Designing a nanobody against SecB

The target is the protein-export protein SecB from a Rhodospirillaceae bacterium: MADTTQEGIDGEAKEDQTLLSTPPIDITHQYIKDLSFENPQSPQFIVEADATPQISIQVNANAAPLGDRRFEVILFLIARAEHEGQAVFIAELQYGAHVIVGDVEDEVVQPLLFIETPRLLFPFARQILSNVVREGGFPPLLMAPVDFLDMYAQGISVAQDEDENKQIDGC

The starting nanobody, numbered sequentially along its chain, is: QVQLQESGGGLVQAGGSLRLSCAASGSINNMQVVGWYRQAPGKQREFVAISFLEYTSLAGSVKGRFTISRDNAKNTVYLQMNSLEPEDTAVYYCNVIYNNTEYWGQGTQVTVSA

Computed backbone of the complex, before any changes:
């Protein structure tokens, strides 16, 4: 009687709540998919600590479907340091996550994977990359905040602006 | 397929306010990226504001003066424009990004007189 329902409550009745309590995304696992660091001018550049290399940062995200509303999202971070046209260090991180998307329309899945998921992963990925650079013998890597909403929208708007630019240029 | 219709444009004196509305034909919610863009005569279309979940991003030239909002129950996106300047004169376009595709309204004219 109540025992059947009560057994469900301890484990299975709370499973009735999976759809009611499920957020739009659920990041179940996070992991380093790939990490590399190159220090091609060691030890000379390291011992010459007064030189300040120019740092460039690239940020990208990728998502691969795994079926059943499951995805692997990879946040890709690349930090390159250059001095006088030569690489001082190169750090590359692919930071991965297993993501379950909640009961939402298929048409809104991409913003969840390319805006919300990278935003949640970025603090962890940033710290990993910063630690690798520090272990490479360089000062702490300072990364500017990333607005993944703006980045996503700009990627689509660039395609539209190219069409408008062709019309304007044709004038 | 999303159809968008802007309204609320018009002529206003500098320092005034307008609220633009964008009615969507389909259901919208916080998980769709919604936004406003504008194009002045002889200029390229430029970004004004976008919103997703609780996040917003505004062009630097309109920060502190413009606010994007939405009412999902009415399937409507708003742009509140305060402290308008003549440089804000443009056709304003509502957009929704849906399945990695932009959908645009036909635009509404905003004219700010000195």
């Amino acid at each position: 009687m109540a025992d059947t329902t009560q057994e469900g409550i301890d484990g299975e009745a709370k499973e009735d709540q999976t759809l009611l309590s499920t957020p739009p995304i659920d990041i179940t696992h996070q992991y380093i998919k790939d990490l590399s660091f190159e220090n091609p001018q060691s030890p000379q550049f390291i011992v010459e600590a007064d030189a300040t290399p120019q740092i460039s940062i690239q940020v990208n995200a990728n998502a691969a479907p795994l079926g059943d509303r499951r995805f692997e999202v990879i946040l890709f971070l690349i930090a390159r340091a250059e001095h006088e046209g030569q690489a001082v260090f190169i750090a590359e991180l692919q930071y991965g996550a297993h993501v379950i998307v909640g009961d939402v329309e298929d048409e809104v899945v991409q913003p969840l994977l390319f805006i919300e998921t990278p935003r949640l992963l970025f603090p962890f990925a940033r710290q990993i990359l910063s630690n690798v650079v520090r272990e490479g013998g360089f000062p702490p890597l300072l990364m500017a905040p990333v607005d993944f909403l703006d980045m996503y929208a700009q990627g689509i708007s660039v395609a539209q602006d190219e069409d408008e630019n062709k019309q304007i240029d044709g004038c | 397929q999303v159809q968008l219709q802007e309204s609320g444009g018009g002529l206003v004196q500098a320092g005034g306010s307008l609220r633009l509305s964008c009615a969507a034909s389909g259901s919208i919610n916080n998980m769709q990226v919604v936004g406003w863009y504008r194009q002045a005569p002889g200029k390229q279309r430029e970004f004004v504001a976008i919103s997703f979940l609780e996040y917003t991003s505004l062009a630097g030239s309109v920060k502190g003066r413009f606010t994007i909002s939405r009412d999902n129950a009415k399937n409507t996106v708003y742009l509140q424009m305060n402290s308008l300047e003549p440089e804000d004169t443009a056709v304003y376009y509502c957009n929704v990004i849906y399945n990695n595709t932009e959908y645009w309204g036909q635009g509404t004219q905003v004219t700010v007189s000195a």

Every structure and outcome here is a computed view of the interface, and none is a laboratory measurement.

1. Were the binder to carry isoleucine 50 to proline and asparagine 100 to tyrosine, how would it fare against the starting design, our first template? It is predicted to do worse. Ile50 in CDR2 rests against the target's Leu149 and Ala153, while Asn100 in CDR3 touches the target's Gln110 and hydrogen-bonds to its Tyr152. The variant cannot be placed reliably on SecB, and either substitution could be responsible. The template stays.

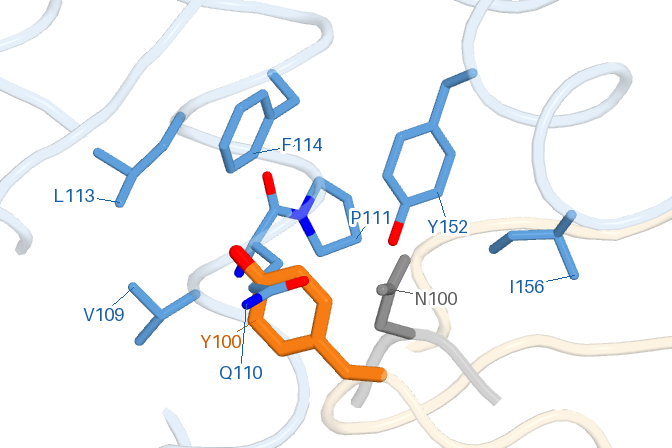
Asparagine 100 to tyrosine, overlaid on the earlier pose near target Gln110 and Tyr152, with the old side chain gray, the new one orange and target residues blue. In every panel, a dashed line is a polar contact in that particular model; the description keeps to bonds found in a majority of the models.

2. Would you expect valine 33 to proline to destabilise the complex? No, the complex is predicted to be stabilised. Val33 in CDR1 touches the target's Pro111, Tyr152 and Leu149; proline keeps the first two. Elsewhere, binder Tyr37, Phe47 and Ser57 gain contact with target Ile156, Gln154 and Leu149 respectively, although binder Asn99 loses its backbone hydrogen bond to target Glu107. Proline restricts the backbone while remaining compact and nonpolar, which may help the neighbouring surface settle against SecB. This becomes the template.

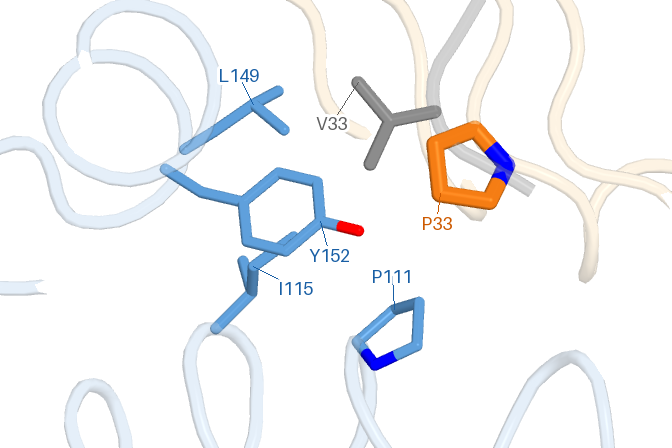
Valine 33 to proline, beside target Pro111, Leu149 and Tyr152.

3. Is serine 57 to glycine a gain, a loss or a wash? It is a large predicted loss. Ser57 in CDR2 hydrogen-bonds to the target's Asp147 and lies against its Leu149 and Asp150. Glycine has no hydroxyl to offer the carboxylate and makes the backbone more flexible, either of which could explain why no dependable binding position emerges. We keep serine.

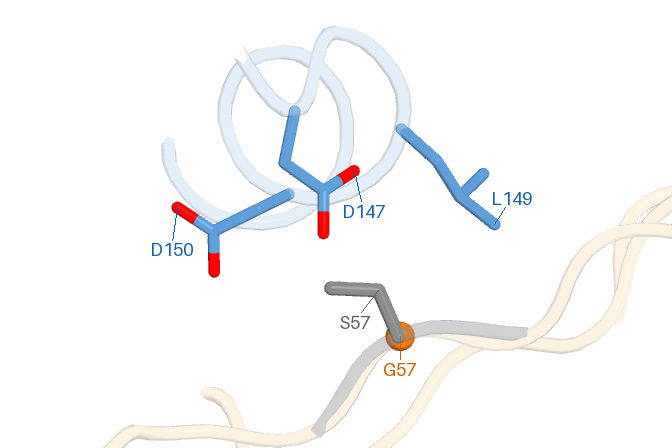
Serine 57 to glycine, overlaid on the earlier pose near target Asp147, Leu149 and Asp150.

4. Should isoleucine 97 to tyrosine, together with asparagine 100 to aspartate, leave binding intact or change it? Predicted binding changes greatly, for the worse. In CDR3, Ile97 makes nonpolar contact with the target's Tyr152 and Ile156, whereas Asn100 has no consistent partner in this template. The variant's placement is uncertain. Tyrosine may be too bulky, or aspartate may be unwelcome on an acidic target, and this round cannot separate the two. Neither is kept.

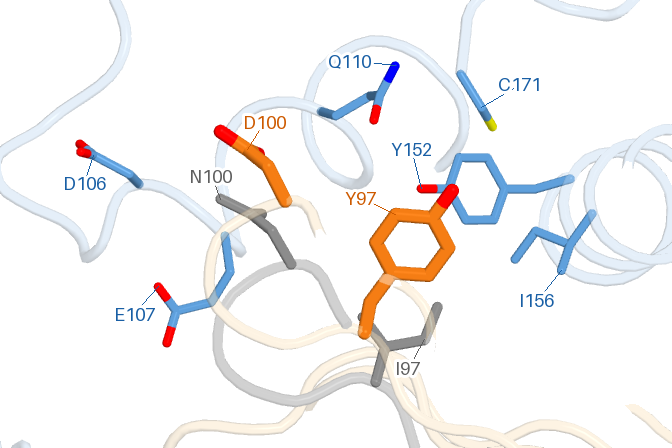
Isoleucine 97 to tyrosine and asparagine 100 to aspartate, with target Glu107, Gln110, Tyr152 and Ile156.

5. How would a binder with phenylalanine 52 to isoleucine compare with the template? It is expected to fare far worse. Phe52 in CDR2 sits in a hydrophobic patch formed by the target's Pro111, Leu112, Ile115 and Leu149. Isoleucine is also hydrophobic, but it is shorter and branches near the backbone, so it probably cannot span the patch. No convincing complex forms in the prediction, and phenylalanine stays.

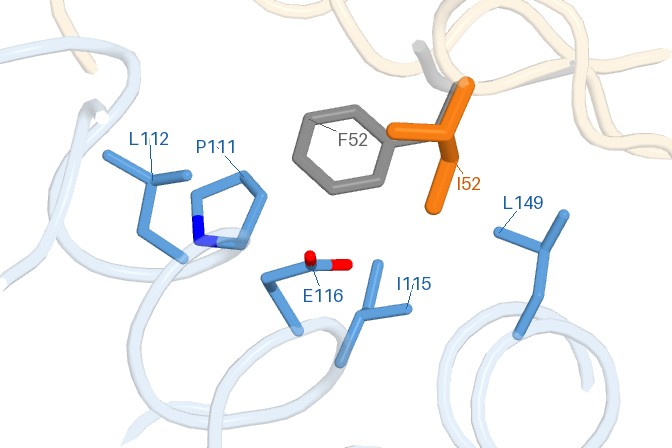
Phenylalanine 52 to isoleucine, overlaid on the earlier pose among target Pro111, Leu112, Ile115 and Leu149.

6. Does isoleucine 50 to methionine destabilise the complex? Yes, the computed complex is strongly destabilised. Isoleucine's contacts with the target's Leu149 and Ala153 give way to an unresolved arrangement. Methionine keeps the nonpolar character but is longer and more flexible, suggesting that shape matters here. The template is unchanged.

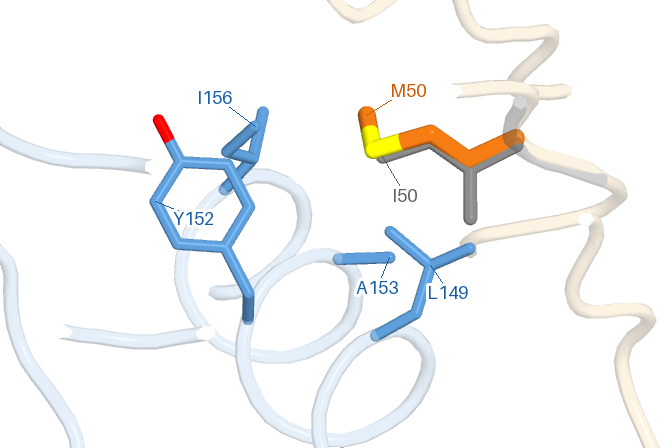
Isoleucine 50 to methionine, overlaid on the earlier pose near target Leu149 and Ala153.

7. What about phenylalanine 52 to leucine with serine 57 to isoleucine: gain, loss or wash? The prediction is a heavy loss. The pair removes both the ring that covers the target's hydrophobic patch and the hydroxyl that bonds to its Asp147. With no trustworthy pose and two changes at once, we cannot divide the blame. Both are dropped.

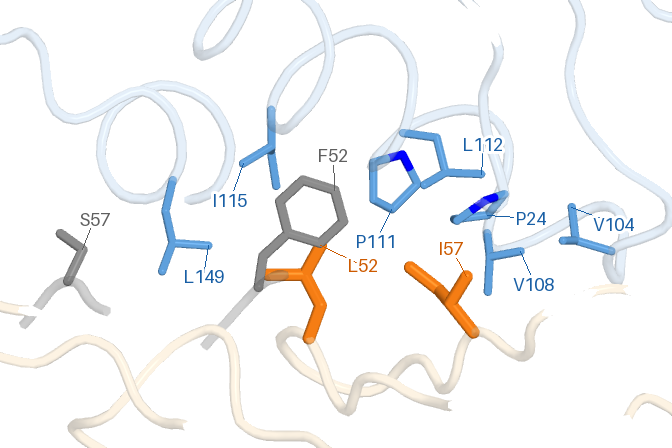
Phenylalanine 52 to leucine and serine 57 to isoleucine, with target Pro111, Leu112, Ile115 and Leu149.

8. Will isoleucine 50 to phenylalanine preserve binding or alter it? It is predicted to weaken binding sharply, and the binder finds no clear seat. A rigid ring may crowd the space that isoleucine fills against the target's Leu149 and Ala153. Taken with methionine, this suggests a site with little room for a longer side chain. Isoleucine remains.

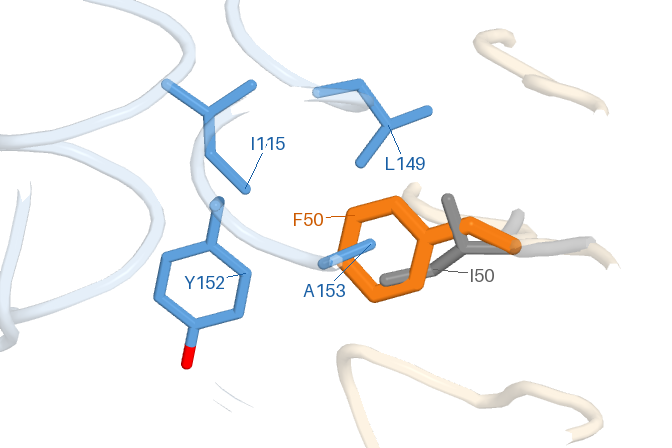
Isoleucine 50 to phenylalanine, overlaid on the earlier pose near target Leu149, Tyr152 and Ala153.

9. Were the binder to carry phenylalanine 52 to leucine alone, how would it fare? It is predicted to fall far below the template, again without a reliable pose. This substitution is therefore sufficient for a loss like that in round 7, leaving the effect of Ile57 unknown. Leucine branches farther out than isoleucine but still lacks the broad, flat face that phenylalanine presents to the target's patch. We discard it.

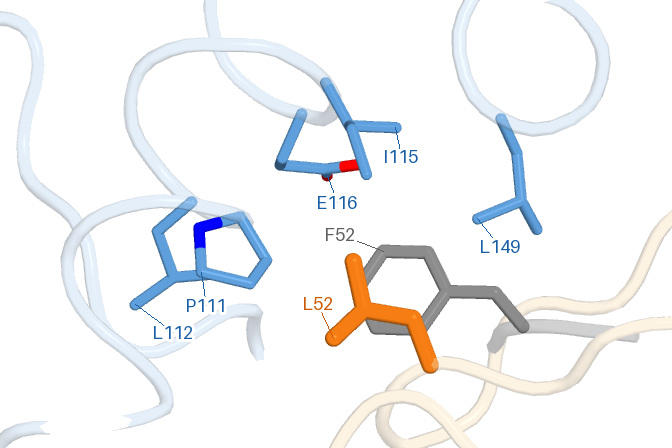
Phenylalanine 52 to leucine, among target Pro111, Leu112, Ile115 and Leu149.

10. Would proline 33 to lysine with tyrosine 55 to valine destabilise the complex? Yes, markedly so in the prediction. Pro33 nestles against the target's Pro111 and Tyr152, and Tyr55 in CDR2 lies along its Arg119. Lysine brings a charge to a largely nonpolar spot, and valine may be too short to reach the arginine. The variant's position is too uncertain to test either idea, and the template stands.

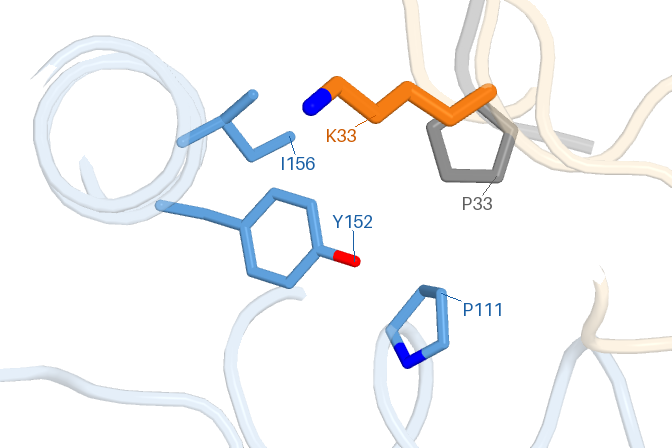
Proline 33 to lysine, overlaid on the earlier pose near target Pro111, Tyr152 and Ile156.

11. Is phenylalanine 52 to methionine a gain, a loss or a wash? It is a large computed loss, with no settled binding arrangement. Methionine has the length and flexibility to adapt to the target's hydrophobic patch, yet does no good here. Together with isoleucine and leucine, it points to a need for an aromatic ring. Phenylalanine is retained.

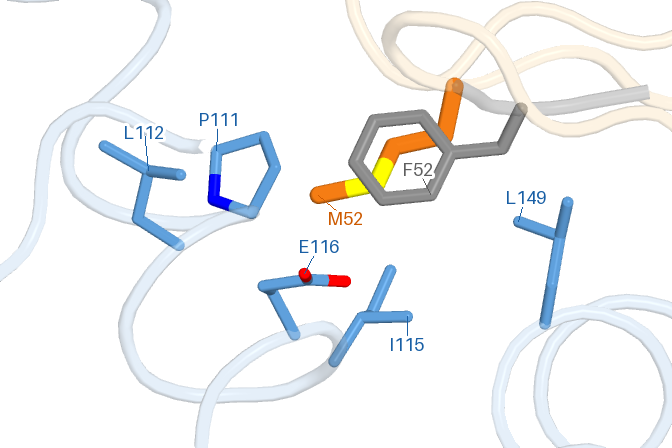
Phenylalanine 52 to methionine, among target Pro111, Leu112, Ile115 and Leu149.

12. Should we expect glutamine 32 to tyrosine to leave binding as it is? No, predicted binding changes greatly, for the better. Gln32 in CDR1 hydrogen-bonds to the target's Glu107. Tyrosine keeps a hydrogen bond to that residue and also lays its side chain against Glu107 and neighbouring Val108. The benefit plausibly comes from adding buried surface without giving up the polar partner. This is the new template.

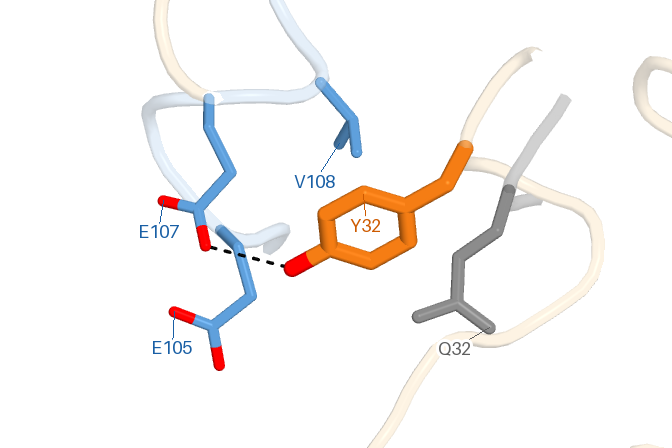
Glutamine 32 to tyrosine, beside target Glu105, Glu107 and Val108.

13. How does a binder with isoleucine 97 to tryptophan measure up? It is predicted to do worse than the template. Isoleucine sits snugly against the target's Tyr152 and Ile156, but tryptophan only grazes Tyr152 and Gln110. The binder shifts, bringing its Met31 against target Leu112. The large ring seems not to fit where isoleucine does, so we leave it out.

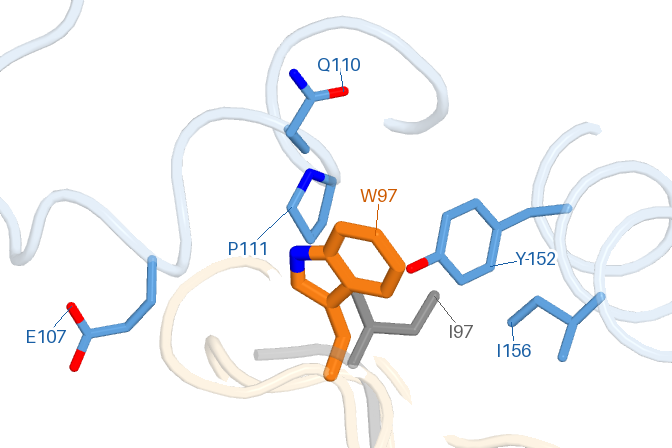
Isoleucine 97 to tryptophan, near target Gln110, Tyr152 and Ile156.

14. Do phenylalanine 52 to tyrosine and tyrosine 55 to arginine destabilise the complex? No, its predicted stability stays about the same, although the pose moves. Tyr52 holds the target's Pro111, Ile115 and Leu149 but loses Leu112. In this template Tyr55 hydrogen-bonds to target Glu116 and Arg119. Arginine instead forms a salt bridge with Glu116 and lies against Arg119, where repulsion between like charges may offset the attraction. The pair is not adopted.

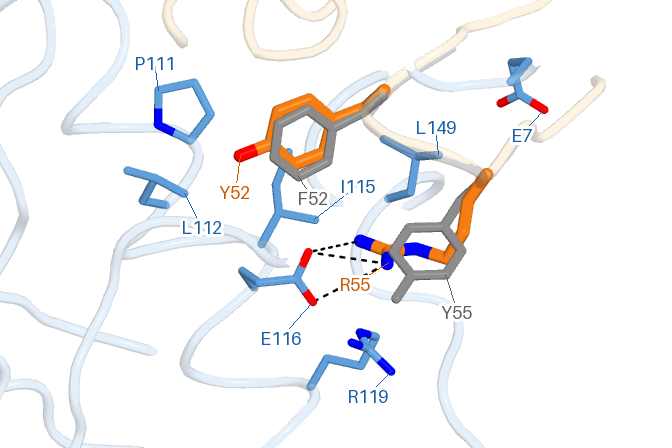
Phenylalanine 52 to tyrosine and tyrosine 55 to arginine, with the old binder overlaid on the new pose near target Ile115, Glu116, Arg119 and Leu149.

15. And phenylalanine 52 to tyrosine by itself: gain, loss or wash? It is a predicted wash. The ring again keeps its contacts except that with target Leu112. Binder Met31 picks up Leu112 while leaving target Val104, and binder Leu53 loses touch with target Glu116. Tolerance of tyrosine supports the idea that the aromatic ring is what matters, with no evident benefit from the hydroxyl. The template keeps phenylalanine.

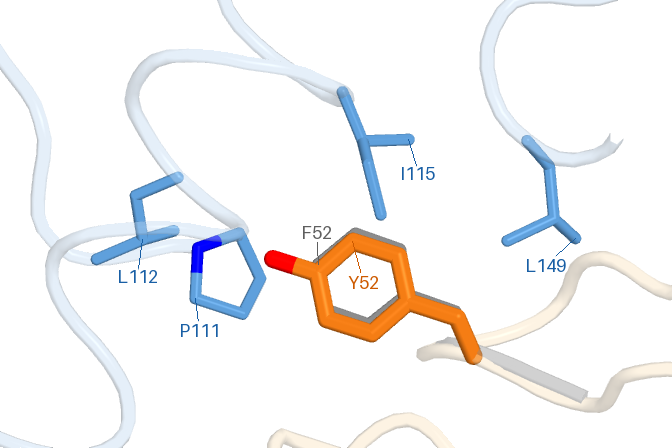
Phenylalanine 52 to tyrosine, with the old binder overlaid on the new pose among target Pro111, Leu112, Ile115 and Leu149.

16. Will tyrosine 55 to arginine with leucine 58 to tyrosine leave binding intact or change it? Predicted binding changes for the better. Arg55 again trades tyrosine's hydrogen bonds for a salt bridge to the target's Glu116, close to the positive Arg119. Leu58 in CDR2 has no lasting target contact, whereas Tyr58 brushes target Asp150. Binder Ile97 also gains a backbone hydrogen bond to target Tyr152. Rounds 14 and 15 hint that arginine adds little, but neither substitution is tried alone, so the credit belongs to the pair. Both are carried forward.

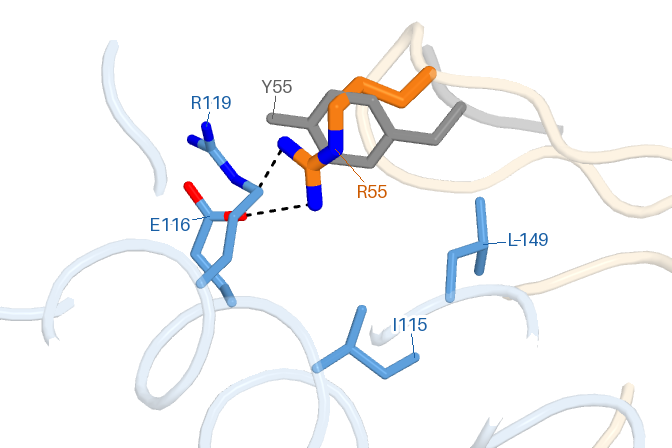
Tyrosine 55 to arginine, near target Glu116 and Arg119.

The best design carries Tyr32, Pro33, Arg55 and Tyr58, and is predicted to bind far better than the start, with a confidently modelled interface: QVQLQESGGGLVQAGGSLRLSCAASGSINNMYPVGWYRQAPGKQREFVAISFLERTSYAGSVKGRFTISRDNAKNTVYLQMNSLEPEDTAVYYCNVIYNNTEYWGQGTQVTVSA

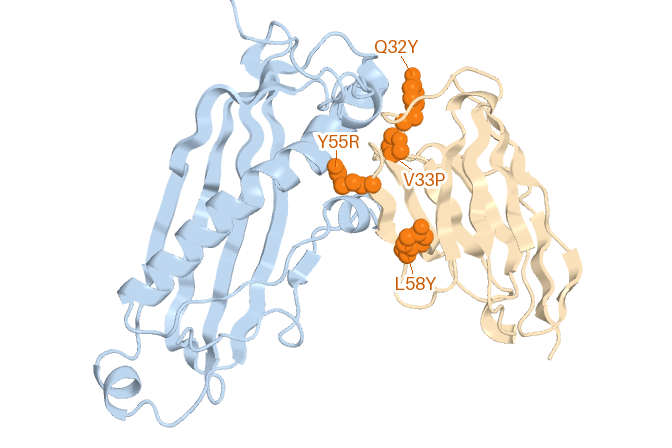
The final complex, with the target pale blue, the binder pale orange and side chains that differ from the start as orange spheres.

What, then, does SecB want from a binder? The predictions favor an aromatic ring at binder position 52, over the target's Pro111, Leu112, Ile115 and Leu149, and compact, branched isoleucines at 50 and 97, against its helix from Leu149 to Ala153. In CDR1 they favor proline at 33 beside target Pro111, and tyrosine at 32 to combine hydrogen bonding with surface contact at target Glu107 and Val108. At the polar edge, they favor serine at 57 facing target Asp147, and tyrosine or arginine at 55 facing target Glu116, with arginine helping when paired with Tyr58. They argue against aliphatic replacements at 52, longer or bulkier side chains at 50 and 97, and glycine at 57.